Substitutions in an antibody Fv against 1,4-dihydroxy-2-naphthoyl-CoA hydrolase

The binder, an antibody Fv, covers a patch of strands and adjoining loops on 1,4-dihydroxy-2-naphthoyl-CoA hydrolase from Acetobacteraceae. This surface mixes small residues and prolines with charged side chains. All structures and changes in binding described here come from computation, not measurement.

Target sequence: MSSAPIWKKNATPAMLMARLANSAVSHLGIEITEVGPDYLRAAMPVDHRHVQPWRVLHGGISVVVSETLGSVAATLAAPEGFHCVGMEINANHLAAVPEGGSITAECRAFHTGRSTQVWQTEIRRADGRLACVSRLTCAVVPD

Starting binder: VH: QVQLQESGPGLVKPSQTLSLTCSFSGFSLSTANIAVGWIRQPSGKGLEWLAYITWNDEKYYNPSLKSRLTISKDTSKNQVSLKITSVTAADTAVYFCARNRKIAFDYWGQGTLVTVSS VL: DIQMTQSTSSLSASVGDRVTITCRASQRIGRFLAWYQQKPGKAVKLLIYYANKLQSGVPSRFSGSGSGTDYTLTISSLQQEDFATYFCQQNFLVPLTFGQGTKLEIK

Co-folded model of the target and the binder:
């Protein structure tokens, strides 16, 4: 069965990027590239802003990507008049991404409840290898 | 000034291994965020990416050719090499090496023609 | 694999013209797109990286635009030295892929 849309609010990548302007997201070059029916996708270059001293992608920056996608997705899946805030995020770092490379990310729901939501993000290298898997728990709160 | 230059055999017989060397100056492949790669162009046709190798020795190959390709580097000599096994006439092309930085090939060699003919 | 399509293979224009060359990706690639210039007997030259950033040493008459799947290279006032073939290229996923090229012929 094809995915039914899970979003309760309309958004395009351009609208989301405008809302994320002048923030850590835009500073790091995180770009939401696609709003699918039940997922978000993003991409980011890996340069000096993103690496730890051995010049591979810092695990914490992967968490920024995951937090961004999970909280945006959670807010889009929440009813009008509500938004979502992150409560907890966990991550497993599985492969290095060298400086000069790039990543893609895909975020999908595990749970979209009335008061809580759980979103998983997979981050991959340009060659498709899984670099990070993470889960974000969000609280649904009034605007 | 960044420069890259390809060298190769010119003529290769079918079924043999094609060996190419890229010699470069003005940068080091020990510098983070740098990769060197190979792109080819058959006569009158488009560009096809083959492989690149990163500063930290990560190797990326075009999946359609992966079983036939080997890329390697010698950082102390500022050289990157590519081997293509079991060549056919379809491998006749101009072969370029190029530096990848900032997710683009910012400097290219002038290319070397390799003809596969019996 | 991501197919890059340049729908126009050849284009004629006069010195001083505004020229637009287009490129379409078979899936969304964001801003992970570069434009190159190829002239006979010369090394390929990077013009634009990250969809709209001008490479150092490239004249300001060149500009890039687009995101998602549709991209353009614009030459605001064509010069005689701009006769060349222009390629787009995606850096989003392996294999890296190029458009088939647009040959710009100056009248």
């Amino acid at each position: 069965m094809s995915s039914a849309p899970i979003w309760k609010k309309n958004a395009t990548p351009a609208m989301l990027m405008a809302r994320l302007a002048n923030s850590a997201v835009s500073h790091l070059g995180i770009e939401i590239t696609e709003v699918g029916p039940d997922y978000l996708r993003a991409a980011m270059p890996v340069d000096h802003r993103h690496v730890q001293p051995w010049r591979v992608l810092h695990g914490g920056i992967s968490v920024v990507v995951s937090e961004t996608l999970g909280s945006v997705a959670a807010t889009l899946a929440a009813p009008e008049g509500f938004h979502c805030v992150g409560m907890e995020i966990n991550a497993n770092h599985l492969a290095a991404v060298p400086e000069g490379g790039s990543i893609t990310a895909e975020c999908r729901a595990f749970h979209t409840g009335r008061s809580t939501q759980v979103w998983q993000t997979e981050i991959r290298r340009a060659d498709g290898r899984l670099a990070c898997v993470s889960r974000l728990t969000c609280a649904v709160v009034p605007d | 000034q960044v420069q890259l230059q390809e060298s190769g055999p010119g003529l290769v017989k079918p079924s043999q291994t094609l060996s190419l060397t890229c010699s470069f100056s003005g940068f080091s492949l020990s510098t983070a965020n740098i990769a060197v790669g190979w792109i080819r162009q058959p006569s009158g046709k488009g560009l096809e990416w083959l492989a690149y190798i990163t500063w930290n020795d990560e190797k990326y190959y075009n999946p359609s050719l992966k079983s036939r390709l080997t890329i390697s580097k010698d950082t102390s000599k500022n050289q990157v090499s590519l081997k293509i096994t079991s060549v056919t006439a379809a491998d006749t092309a101009v072969y370029f090496c190029a530096r990848n930085r900032k997710i683009a090939f910012d400097y290219w060699g002038q290319g070397t023609l390799v003809t596969v003919s019996s | 694999d991501i197919q890059m399509t340049q729908s126009t293979s050849s284009l004629s224009a006069s010195v001083g013209d505004r020229v637009t060359i287009t490129c379409r990706a078979s899936q969304r690639i964001g801003r992970f797109l570069a434009w190159y210039q190829q002239k006979p007997g010369k090394a390929v030259k990077l013009l634009i990286y990250y969809a709209n950033k001008l490479q150092s040493g490239v004249p300001s008459r060149f500009s890039g635009s687009g995101s998602g799947t549709d991209y353009t290279l614009t030459i605001s006032s064509l010069q005689q030295e701009d006769f060349a073939t222009y390629f787009c290229q995606q850096n989003f996923l392996v294999p890296l892929t190029f458009g088939q090229g647009t040959k710009l012929e100056i009248k």

Numbering is sequential along each chain, and binder residues are labeled heavy or light. Each design is built on and compared with the template, the best sequence so far.

The first design combines light R31N+L93G. Light R31, in CDR-L1, contacts target E31 and hydrogen-bonds to it through its own backbone, while light L93, in CDR-L3, rests on target A126. With this pair, the predicted hold on the target loosens sharply. No reliable pose emerges, so the cause is uncertain, although glycine may both remove packing and make the loop too flexible.

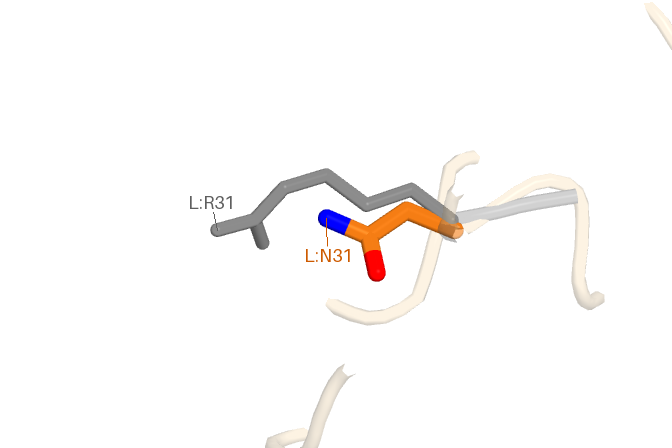
Light R31N, with the old binder overlaid on the new pose and no target residue near enough to draw; close-ups show old side chains in gray, new ones in orange and target residues in blue. These views use one predicted model apiece and draw its polar contacts as dashes; only those that persist from model to model count as bonds in the text.

Light R28N+F92T replaces a CDR-L1 arginine lying against target E34 and a CDR-L3 ring covering target A43 and T104. These substitutions greatly reduce predicted affinity. The binder cannot be placed with confidence. Lost nonpolar contact with the strands is a plausible cause, but the two effects cannot be separated.

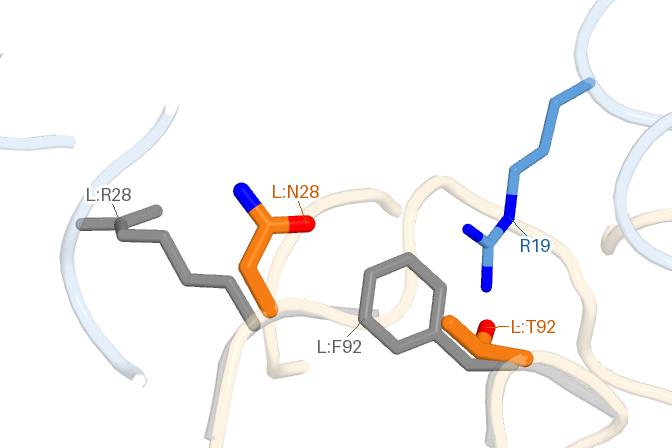
Light R28N+F92T, with the old binder overlaid on the new pose and target R19 drawn.

Light G30A adds a methyl group where CDR-L1 grazes target E31 and T33. In this model, it appears to leave the binder better at binding the target, and the design becomes the template. The alanine also brushes target A43, while light R28, R31 and F32 each lose some packing. It may fill a small gap or steady the loop, but the contacts alone do not explain the gain.

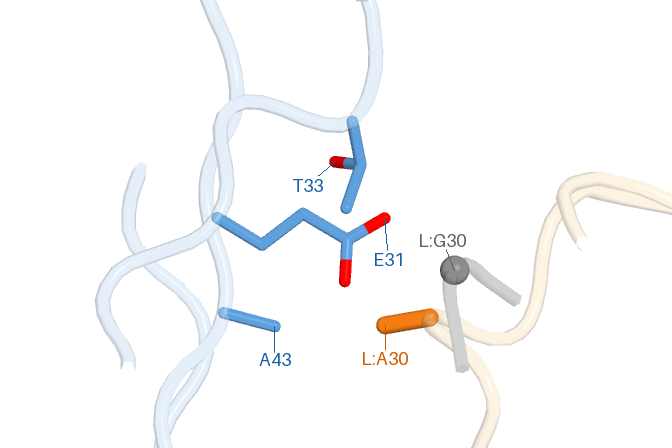
Light G30A with target E31, T33 and A43.

Heavy Y60D replaces a CDR-H2 tyrosine that hydrogen-bonds to target R125 and leans on target D127. Once it is introduced, the modelled interaction weakens greatly. The pose is uncertain, but aspartate probably sacrifices ring packing while bringing a negative charge near target D127.

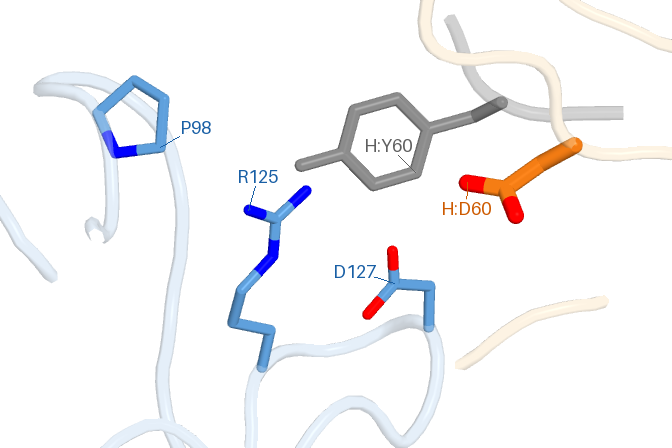
Heavy Y60D with target P98, R125 and D127.

As for light A30Y, which changes the alanine skimming target E31, T33 and A43, the binder ends up binding far worse in the prediction. No dependable pose is found. A site that accepts glycine and alanine likely lacks room for tyrosine.

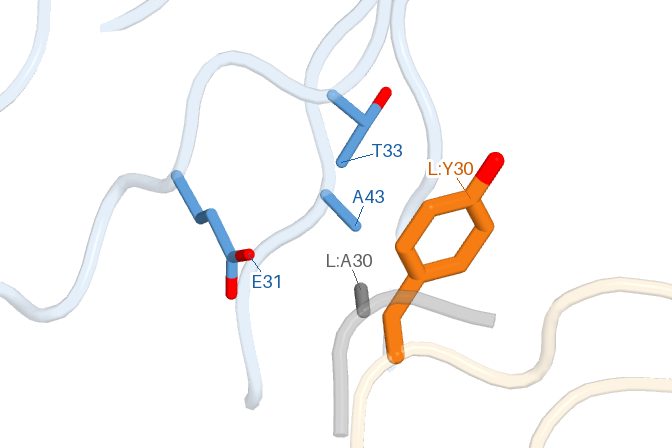
Light A30Y with target E31, T33 and A43.

Heavy E58D+I103N alters a CDR-H2 glutamate salt-bridged to target R125 and a CDR-H3 isoleucine resting on target P45. With these substitutions, the computed hold on the target tightens, and both are carried forward. Heavy D58 keeps the salt bridge, and heavy N103 lightly touches target P45, G100 and G101. The shorter acid may be easier to immobilize, or the amide may suit the backbone around the glycines, but neither change is tested alone.

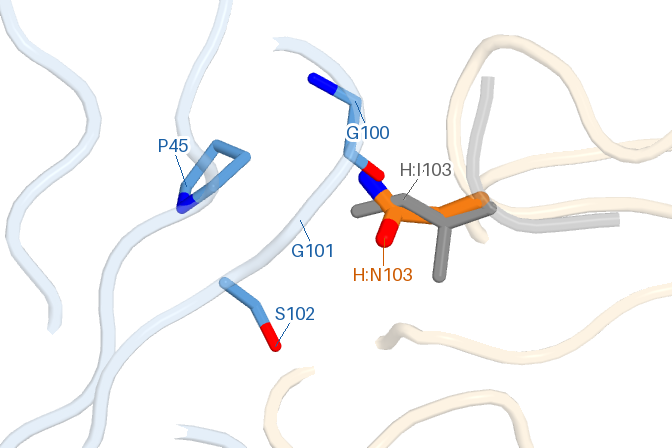
Heavy I103N with target P45, G100, G101 and S102.

Light V94R changes a CDR-L3 valine that sits against target A126 and D127 and shares a backbone hydrogen bond with the former. The substitution strongly reduces predicted affinity and leaves the pose unresolved. Despite the nearby acid, arginine may be too long to let the two backbones pair.

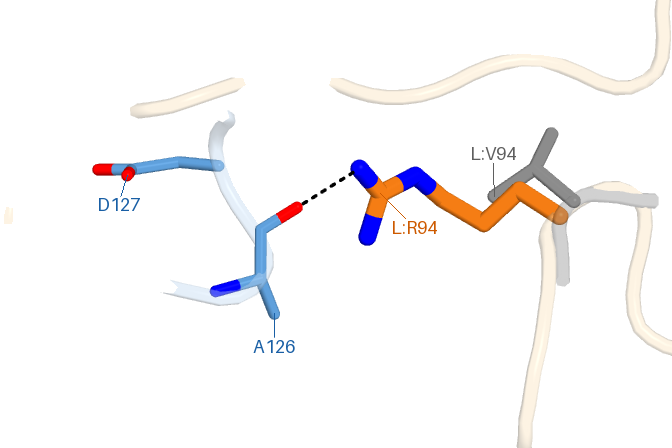
Light V94R, with the old binder overlaid on the new pose and target A126 and D127 drawn.

Heavy T54F enlarges a CDR-H2 residue that only just reaches target P98. In this model, it appears to leave the binder better at binding, and it joins the template. The ring lies across target P98, G100 and G101. Proline and glycine probably offer a flat surface that an aromatic ring can approach closely.

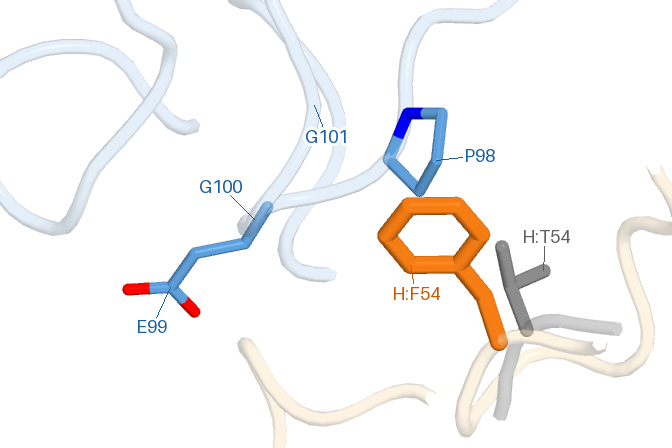
Heavy T54F with target P98, E99, G100 and G101.

Heavy A32K + light F92S changes a CDR-H1 alanine touching target R55 and the ring over target A43 and T104. Once the pair is introduced, the predicted interaction weakens markedly. Heavy K32 still meets target R55, whereas light S92 loses the ring's contacts and merely grazes target S102 and A126. Lost packing and the approach of two positive charges could both contribute.

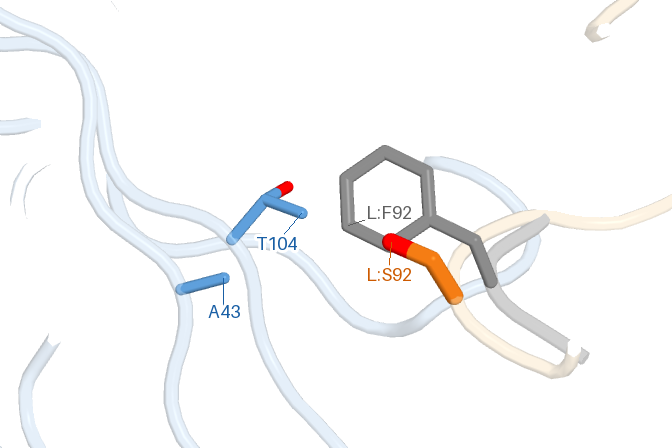
Light F92S with target A43 and T104.

As for heavy Y60F, which removes the hydroxyl bonded to target R125, the binder is expected to bind about as well as before, and the template keeps tyrosine. Phenylalanine still lies against target R125 and D127. Given the aspartate result, the ring seems to matter more than the hydrogen bond.

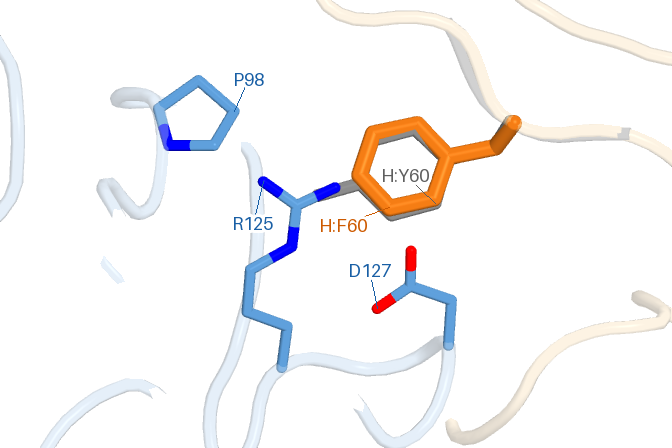
Heavy Y60F with target P98, R125 and D127.

Light R31S shortens an arginine that, in this template, has only glancing contact with target E31. With this substitution, the predicted hold is essentially unchanged, and arginine stays. Serine makes no lasting contact, which suggests there is little here to lose.

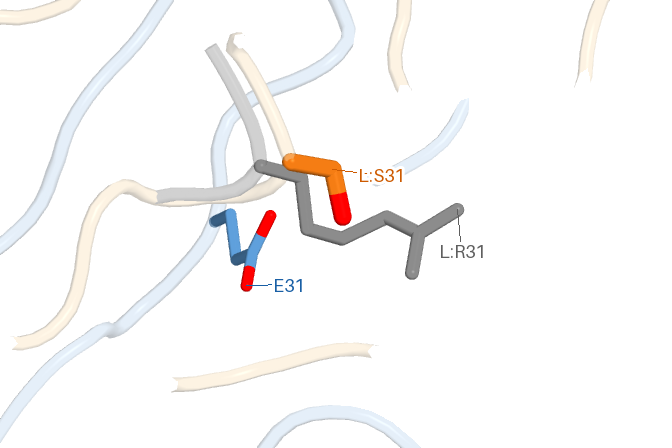
Light R31S with target E31.

Light L93I swaps the leucine on target A126 for its isomer. The substitution is roughly neutral with respect to computed affinity and is not retained. Isoleucine touches that alanine only faintly, so close packing here appears dispensable.

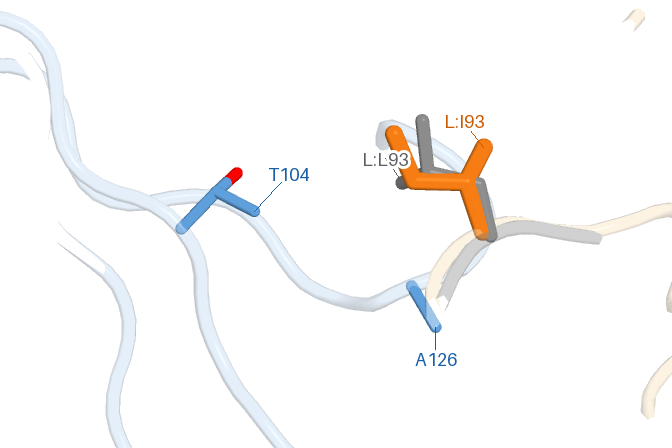
Light L93I with target T104 and A126.

Heavy N33D puts a charge on a CDR-H1 residue that rests against target E99 and shares a backbone hydrogen bond with it. In this model, it appears to leave the binder no better or worse at binding, so the template stands. The backbone bond survives. Any repulsion from target E99 may be offset by a salt bridge gained between heavy D58 and target R129.

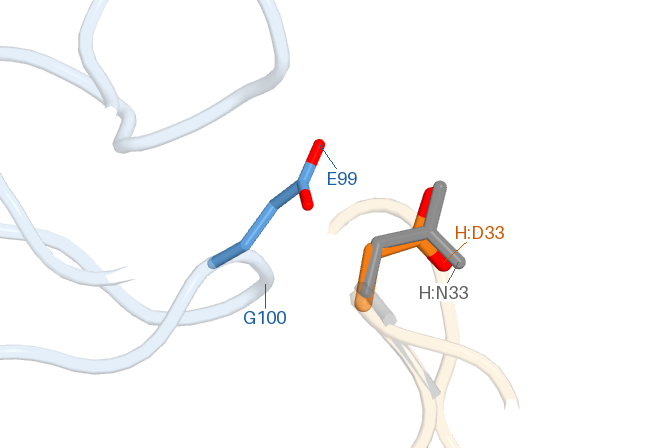
Heavy N33D with target E99 and G100.

Heavy N33G + light F92L removes that same side chain beside target E99 and replaces the ring on target A43 and T104. Once the pair is introduced, the modelled interaction strengthens, and this design becomes the template. Heavy G33 keeps the backbone bond, while light L92 packs against target T104 and forms a backbone hydrogen bond to target S102. Leucine may preserve nonpolar bulk that threonine and serine lack, and glycine may ease the heavy loop's geometry, but the gain cannot be assigned to either.

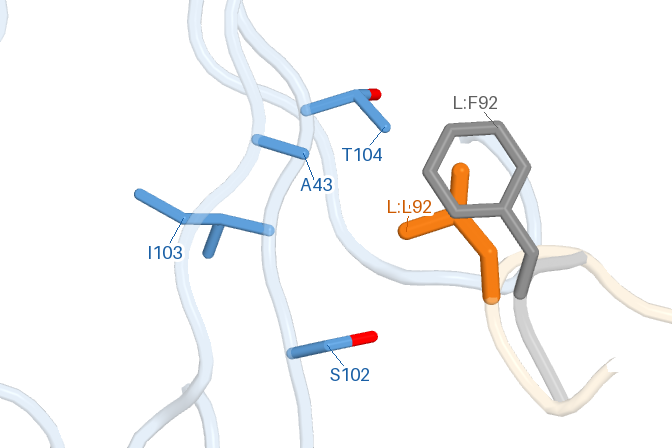
Light F92L with target A43, S102, I103 and T104.

As for light R31N alone, replacing an arginine now salt-bridged to target E31, the binder ends up with about the same predicted affinity, and the template is kept. Asparagine scarcely reaches the glutamate, so the bridge seems to add little. This points to light L93G as the likelier cause of the loss in the first design, although the templates differ.

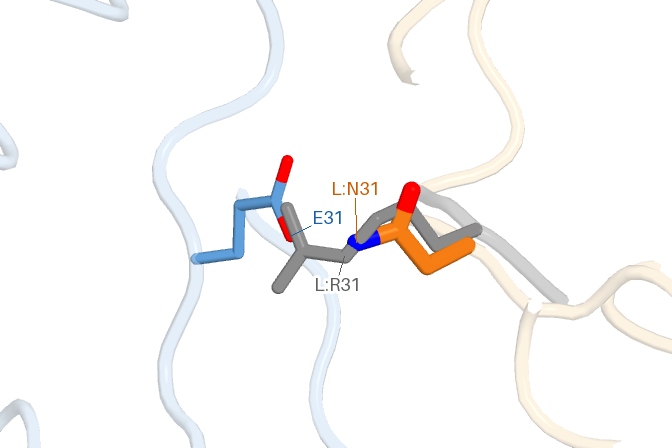
Light R31N with target E31.

Heavy N103Y + light V94I enlarges the asparagine skimming target P45 and G100 to S102, and the valine on target A126 and D127. With both, the computed hold is about the same, and neither is adopted. The tyrosine covers target P45, G100 and G101 and hydrogen-bonds to the backbone of target V46 and G101, while isoleucine keeps the valine's contacts. Heavy N56 and light L92 also gain packing. The contacts do not explain why no benefit follows.

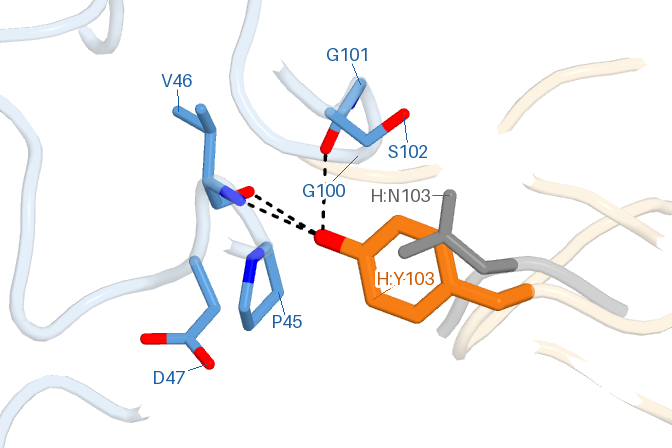
Heavy N103Y with target P45, V46, D47, G100, G101 and S102.

The best design overall carries heavy N33G+T54F+E58D+I103N and light G30A+F92L. It is predicted to bind far better than the start, and its interface is modelled with confidence.

Final binder: VH: QVQLQESGPGLVKPSQTLSLTCSFSGFSLSTAGIAVGWIRQPSGKGLEWLAYIFWNDDKYYNPSLKSRLTISKDTSKNQVSLKITSVTAADTAVYFCARNRKNAFDYWGQGTLVTVSS VL: DIQMTQSTSSLSASVGDRVTITCRASQRIARFLAWYQQKPGKAVKLLIYYANKLQSGVPSRFSGSGSGTDYTLTISSLQQEDFATYFCQQNLLVPLTFGQGTKLEIK

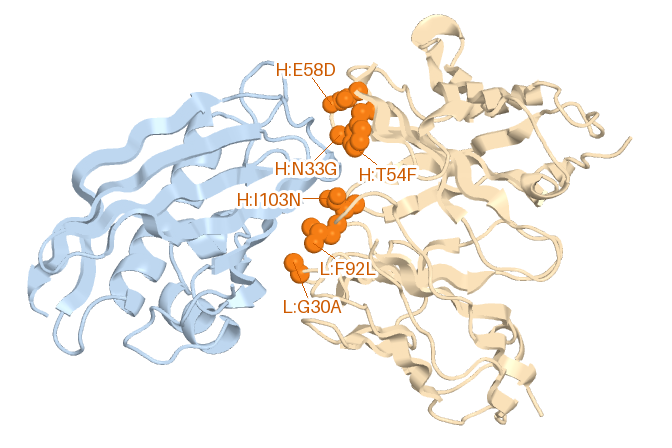
The final complex, with the target in pale blue, the binder in pale orange and side chains that differ from the start as orange spheres.

Against this target, the predictions favor an aromatic CDR-H2: heavy F54 over target P98, G100 and G101, heavy W55 against target R55 and P98, and a ring at heavy 60 against target R125 and D127. An acid at heavy 58 pairs with target R125. Backbone hydrogen bonds link heavy 33, where glycine suffices, to target E99, and light 94, where valine or isoleucine fits, to target A126. Over the strands, the favored residues are alanine at light 30 and a sizeable nonpolar side chain such as leucine at light 92. Light 31 and heavy 103 appear more tolerant, and extra contacts there need not raise predicted affinity.

The predictions argue against a bulky ring at light 30, aspartate at heavy 60 and arginine at light 94. On the weaker evidence of paired substitutions, they also disfavor small polar residues at light 92, glycine at light 93, asparagine at light 28 and lysine at heavy 32.